# A nanobody against ribosomal protein bS6

Target, the bacterial small ribosomal subunit protein bS6: MKSIEKNYEIMVILEKENALAKNGAFFDNFNKLLNSADGKALKESFWGERKFSYPIRKLEKGVYTVIEFECPPAKIKAIEGKLKLEKGVVRYMISQRSKGKSQK

Starting nanobody, numbered sequentially along the chain: QVQLVESGGGLVQAGGSLRLSCAVSGRSLSNGTMGWFRQAPGKEREFVAGIIVKENFTYVADSAKGRFTISRDNAKNSVYLQMDSLKPEDTALYYCAARPKSLLLGLIKPEGYDYWGQGTQVTVSS

Backbone model:
Amino acid sequence: MKSIEKNYEIMVILEKENALAKNGAFFDNFNKLLNSADGKALKESFWGERKFSYPIRKLEKGVYTVIEFECPPAKIKAIEGKLKLEKGVVRYMISQRSKGKSQK
Amino acid sequence: QVQLVESGGGLVQAGGSLRLSCAVSGRSLSNGTMGWFRQAPGKEREFVAGIIVKENFTYVADSAKGRFTISRDNAKNSVYLQMDSLKPEDTALYYCAARPKSLLLGLIKPEGYDYWGQGTQVTVSS
């Protein structure tokens, strides 16, 4: 039986050196995580390096990017658990994307 | 018909400097990503430095951090790799690479780039 997948987006704030070291470890790890959760990345929108309004974890700036992905909803908690352990991830926010102009 | 032409390679003594240039024709750099890669004999091609041009976002590999600087000159549709404090380990064929996308994904991966130059040799003697 096929899992029902939903569309999500994750906004990620990355610490540059840890996220990109060792052949882009963040992106490789995130792609592996999605694949093991029966999901996949769809698209990236790079927002650049931005200064924080106030320091976060003693950092003055971070690299912002948004990744659209598919995933069964049941797997989102597991993905979040792994992201909290990912070196180079300062913050993240996952939201479900509407595929259209969906109203209640 | 995008073309990348590297220049500035050569022979230099350890501790010296070189400036590599990559001139791009056929397309504006302003919405693209440029990378410098290198390959020494018997080794895999490795990332050296990259720039997402529109954001002026740069990243330099650990092996070159503090010694190499990547920069752009939009008026000349070019990017540069300033290489200081050169070591014999830096000896390699240096390639310029480009893609027409401003993404963080694939920045440090050779397969993330669509266009490649022919390479310019850098040889650092001890």

The site spans helical and strand residues of the target, with hydrophobic L20, F27 and F46 flanked by charged K16, E17, D28 and E44. The nanobody's CDR2 lies against K16 and F46, while CDR3 reaches F27, E44 and the loop around N23. All structures and changes in binding here are computed, and none has been checked by experiment. Each design mutates the working design, the best so far, and is compared with it.

## CDR3 and the neighbouring CDR2 contacts

K109E, in CDR3, is predicted to destabilize the complex severely. The binder's lysine forms a salt bridge with target D28 and a hydrogen bond to the backbone of N23. The mutant has no reliable pose, plausibly because glutamate puts one negative charge beside another.

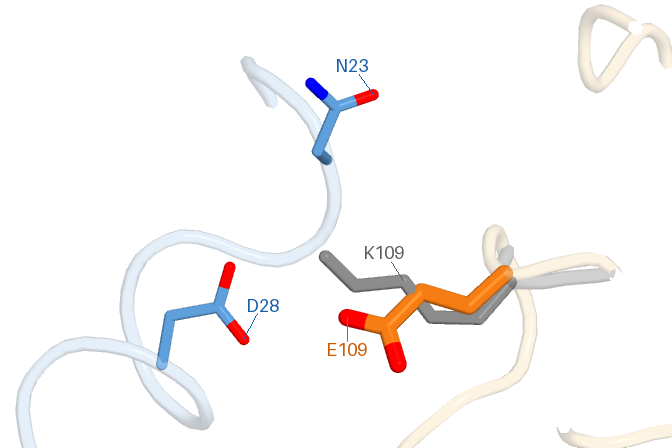
K109E laid onto the earlier pose near target N23 and D28, with the old side chain gray, the new one orange and target residues blue. Dashes in these pictures mark polar contacts in a single prediction; a bond that most other predictions lack is treated as absent in the text.

The combination F57L, L103Y, L104I and L105M underperforms badly in silico. Binder positions 57 and 104 both lose target L20, and 104 also loses V63. Y103 still rests on target E44, while M105 keeps F27 but drops the backbone hydrogen bond to E44. Hydrophobic replacements apparently need the right shape too, though no single mutation can be blamed.

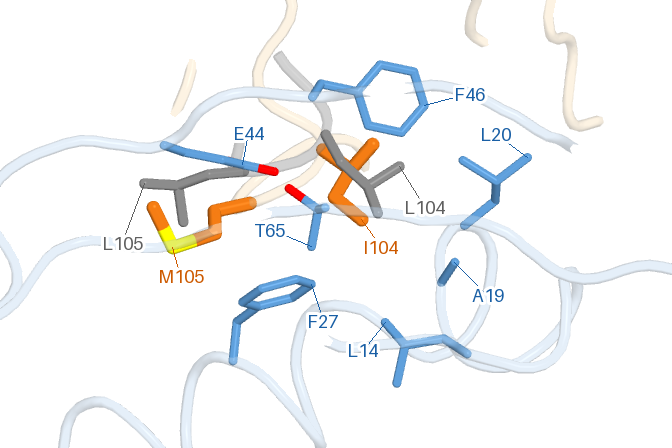
L104I and L105M with target L20, F27, E44 and F46.

## CDR2 along target K16 and F46

T58D is expected to hurt greatly. The binder's threonine makes a backbone hydrogen bond with target K16, and the mutant cannot be placed with confidence. That bond alone does not explain the result, although an added negative charge may be unwelcome near target E17.

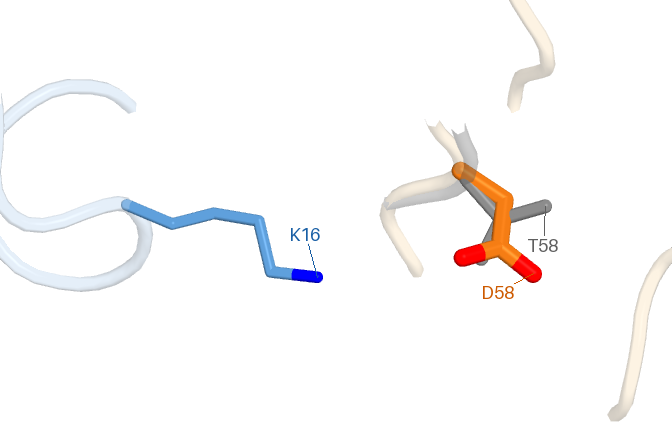
T58D laid onto the earlier pose beside target K16.

E55Q is predicted to improve binding. The binder's glutamate only leans on target F46, whereas glutamine also donates a hydrogen bond to the F46 backbone and touches G48. An amide can satisfy a backbone carbonyl as a carboxylate cannot, which probably accounts for the gain. Q55 joins the working design.

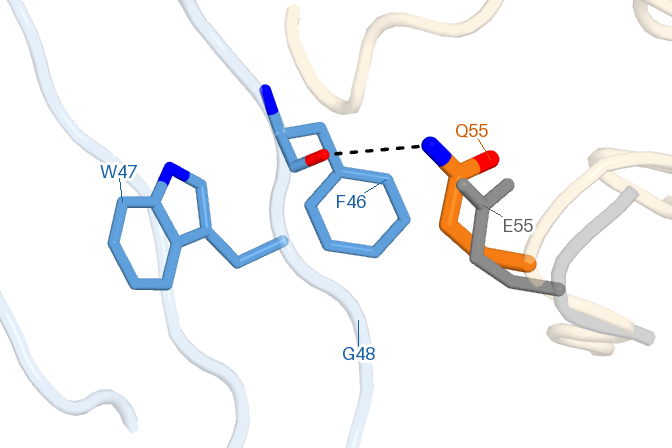
E55Q with target F46, W47 and G48.

With T58F, Y59W, S102T and L107N together, the nanobody is expected to be a much weaker binder. Beforehand, binder T58 bonds with target K16, and Y59 lies against K16 and L20 while bonding to the A21 backbone. S102 and L107 in CDR3 only graze the target. No dependable pose remains; the bulkier CDR2 residues may crowd the site, but their effects are not isolated.

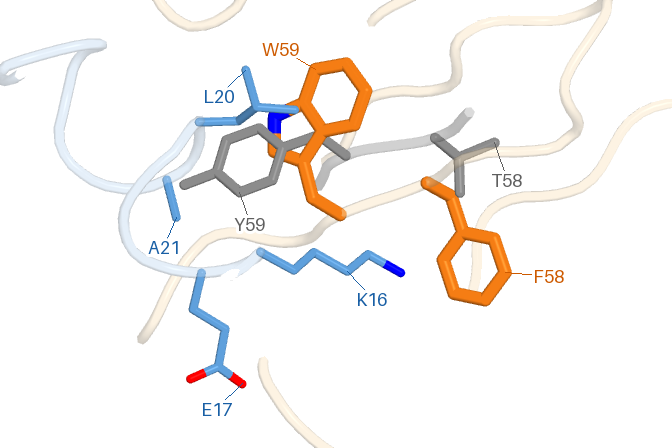
Y59W and T58F with target K16, E17, L20 and A21.

## The flanks of the CDR3 contact

K109H is predicted to impair binding. The binder's lysine reaches target N23 and D28, while histidine holds no lasting contact. Histidine is shorter and mostly neutral, so this result and K109E both suggest a need for a long, positive side chain.

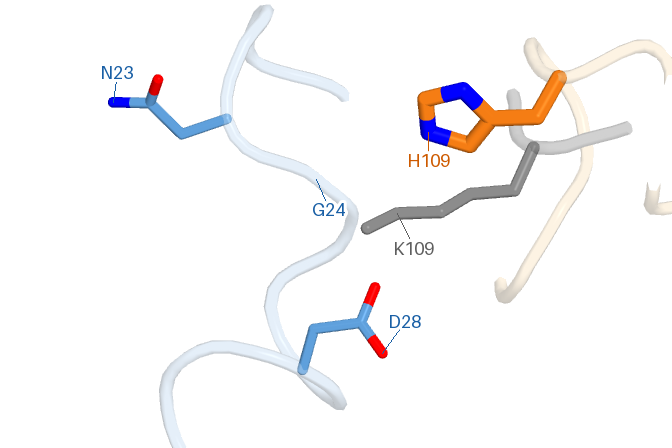
K109H with target N23, G24 and D28.

S102G leaves predicted binding essentially unchanged. Serine and glycine alike only brush target F46, so the hydroxyl seems to contribute little. Binder L104 picks up a contact with target V63 to no evident benefit, and the working design keeps S102.

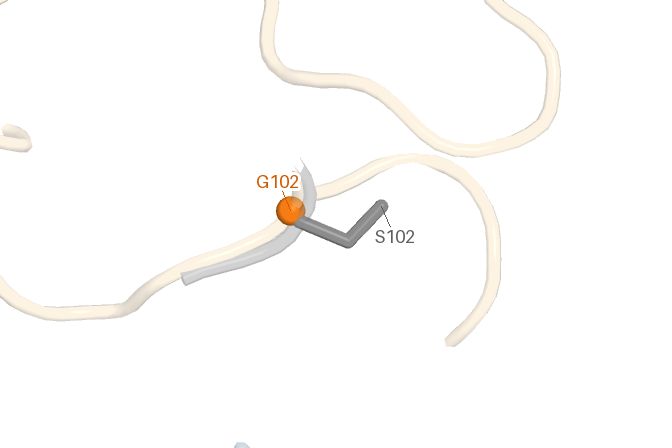
S102G, with no target residue close enough to be drawn.

## Packing across both loops

Q55G, F57Y, L103Y and I108T are together predicted to destabilize the complex strongly, and yield no trustworthy pose. Glycine removes the amide that bonds to target F46, and Y57 adds a hydroxyl to a ring nestled among target L20, F46 and V63. Position 103 grows beside target E44, and 108 becomes more polar beside N23 and G24. Any of these could contribute.

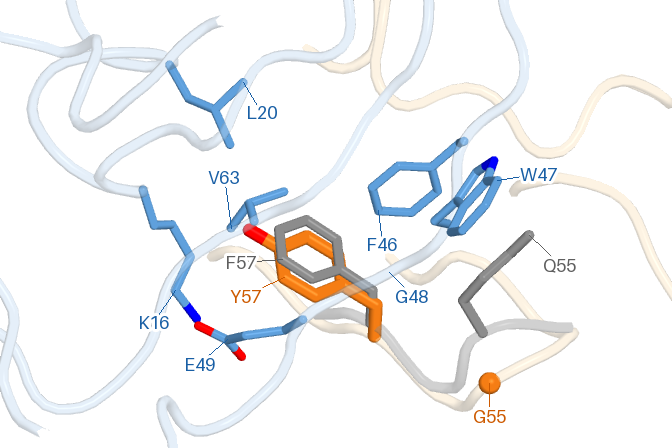
F57Y and Q55G laid onto the earlier pose among target K16, L20, F46, G48 and V63.

The pair L105F and I108V outperforms the working design in silico. Binder F105 keeps leucine's contact with target F27 and its backbone hydrogen bond to E44, now offering one aromatic ring to another. V108 stays on target N23 and trades G24 for L20. Binder L107 also settles onto L20, while F57 leaves it and Y59 leaves K16. The gain may reflect this repacking as a whole, and both mutations are carried forward.

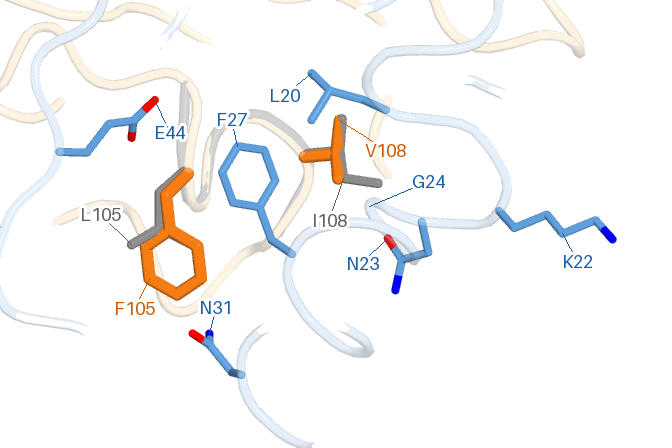
L105F and I108V with target L20, N23, G24, F27 and E44.

V53S, K54P, L103Y and F105W are jointly predicted to stabilize the complex. Binder positions 53 and 54 have no persistent target contact before or after. Y103 adds packing on target K43 and a hydrogen bond to the E44 backbone. W105 retains F27 and the backbone bond to E44, and extends to target F30, N31, A41 and I67. The larger indole seems to fill a mostly nonpolar recess between helix and sheet, although the credit cannot be divided. All four enter the working design.

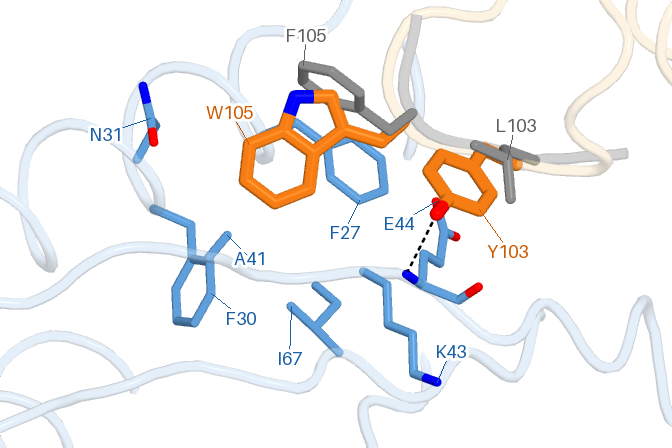
F105W and L103Y with target F27, F30, N31, A41, K43, E44 and I67.

Combining Q55E, F57L, Y103L and V108D is expected to hurt substantially. The nanobody shifts on the target, giving up these residues' contacts around F46, E44 and L20. Binder E55 and D108 now form salt bridges with target K82 and K32, while L57 meets S36 and L103 meets L85. New salt bridges in a displaced pose evidently need not repay the loss of the original fit.

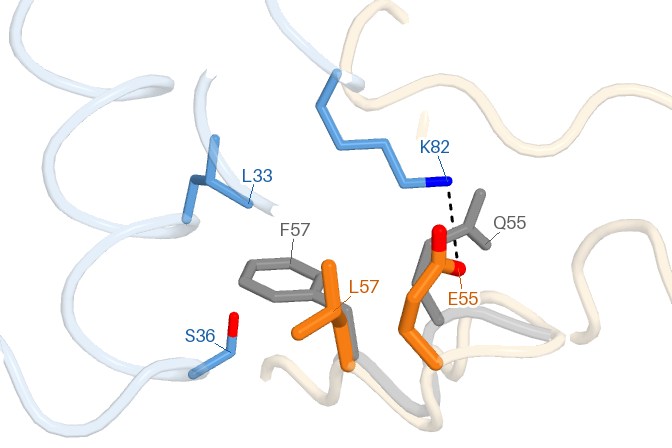
F57L and Q55E, with the old binder laid onto the new pose near target L33, S36 and K82.

## Around target E44, F46 and F27

Y103T performs about as well as the working design in silico. Threonine still touches target E44 but loses tyrosine's hydrogen bond and its contact with K43, while binder K65 gains packing on target E17. The tyrosine thus appears dispensable, hinting that the earlier gain came from its companion mutations. The working design retains Y103.

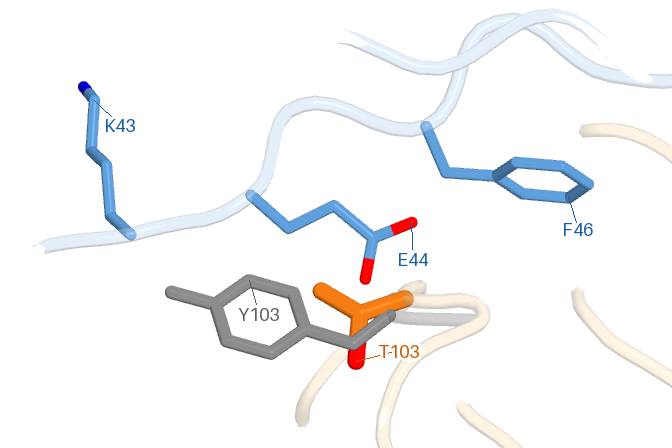
Y103T with target K43, E44 and F46.

I52K is predicted to impair binding sharply. The binder's isoleucine rests against target F46, and with lysine no credible pose emerges. A likely reason is the cost of removing a charged group from water at a nonpolar contact.

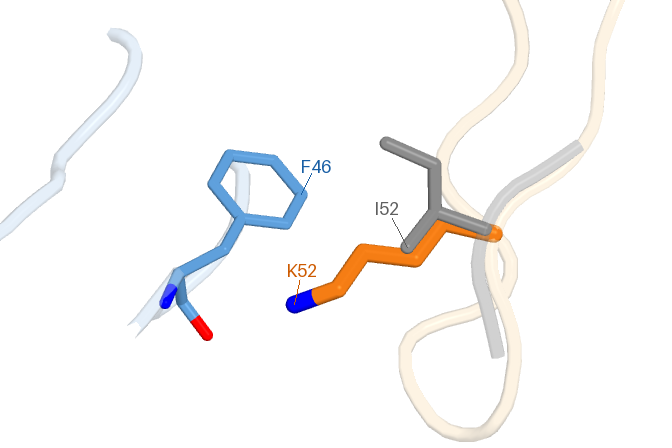
I52K laid onto the earlier pose beside target F46.

The L104K mutant is expected to be a far weaker binder. Leucine sits among target L20, F27 and F46, with a backbone hydrogen bond to E44, and the mutant has no convincing pose. Lysine probably buries a charge in this hydrophobic cluster, a cost that nearby E44 does not appear to offset.

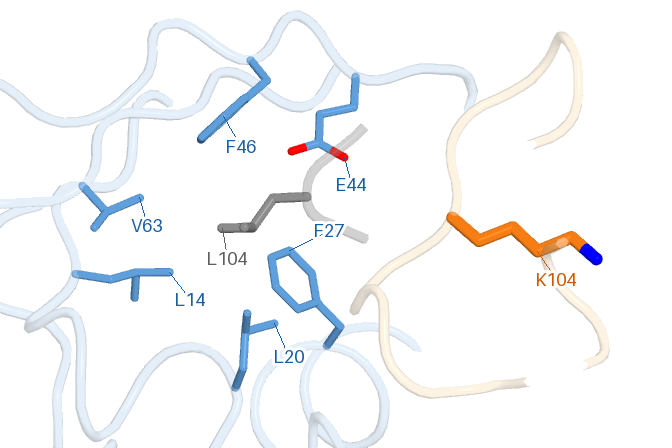
L104K laid onto the earlier pose among target L20, F27, E44 and F46.

Q55G with W105G underperforms by a wide margin in silico. Binder G55 makes no steady contact, and G105 keeps the backbone bond to target E44 but none of tryptophan's packing. Binder Y103 also loses its hydrogen bond, and K65 its salt bridge with target E17. The backbone bond seems a poor substitute for the side chains, though the two losses cannot be separated.

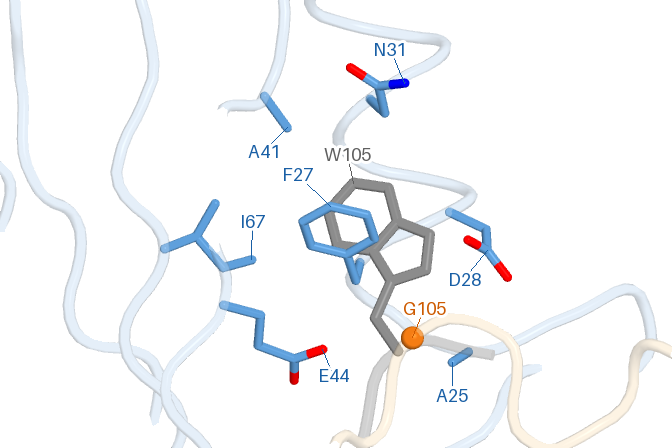
W105G with target F27, N31, A41, E44 and I67.

I52V, F57E, Y103W and L104A are predicted to destabilize the complex heavily, leaving no reliable pose. Valine and alanine shorten binder side chains that touch target F46, glutamate replaces a ring lying on F46 and V63, and tryptophan adds bulk by K43 and E44. Eroded hydrophobic packing is a reasonable explanation, but no one mutation is shown to be responsible.

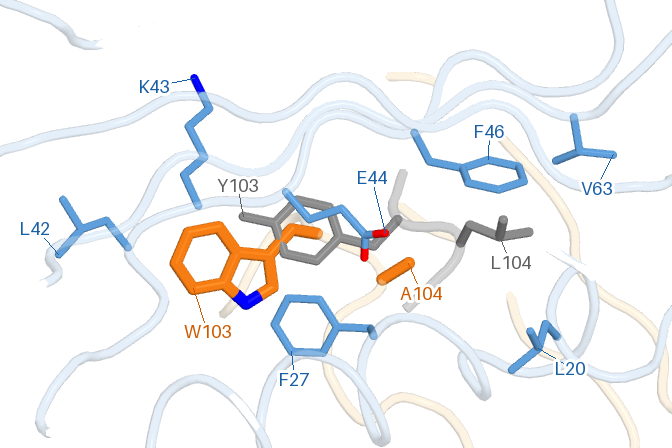
Y103W and L104A with target L20, F27, K43, E44 and F46.

## What the target favors

The best design carries V53S, K54P, E55Q, L103Y, L105W and I108V. Its interface is modelled with confidence, and it is expected to be a much stronger binder than the starting nanobody.

Its sequence is: QVQLVESGGGLVQAGGSLRLSCAVSGRSLSNGTMGWFRQAPGKEREFVAGIISPQNFTYVADSAKGRFTISRDNAKNSVYLQMDSLKPEDTALYYCAARPKSYLWGLVKPEGYDYWGQGTQVTVSS

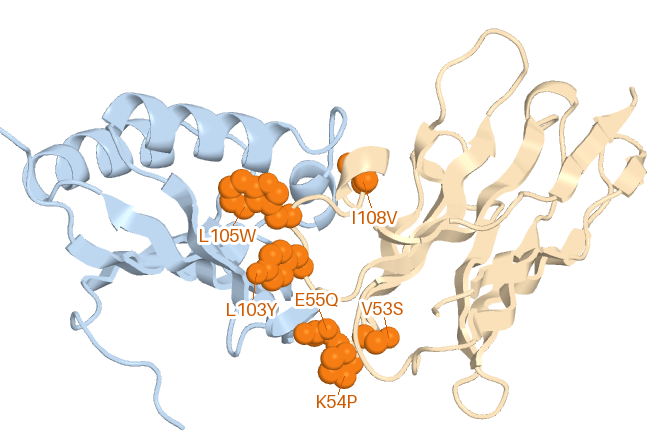
The final complex, with the target pale blue, the binder pale orange and side chains that differ from the start as orange spheres.

The predictions favor a hydrophobic core in which binder I52, F57 and L104 surround target F46, and L104 also meets L20 and F27. Position 105 appears to suit a large aromatic, with tryptophan reaching toward target F30 and I67, while a small nonpolar residue at 108 fits by L20. The support for F57, W105 and V108 comes from combined mutations.

Around that core, the modelled complex favors a neutral amide at binder position 55 for the target F46 backbone, threonine at 58 beside K16, and lysine at 109 for D28. Backbone hydrogen bonds from 104 and 105 to target E44 secure CDR3. Positions 102 and 103 are more forgiving, accepting glycine and threonine respectively.

The predictions argue against lysine at 52 or 104, acidic residues at 55, 58 or 109, histidine at 109, and combinations that strip away the side chains covering target F27 and F46.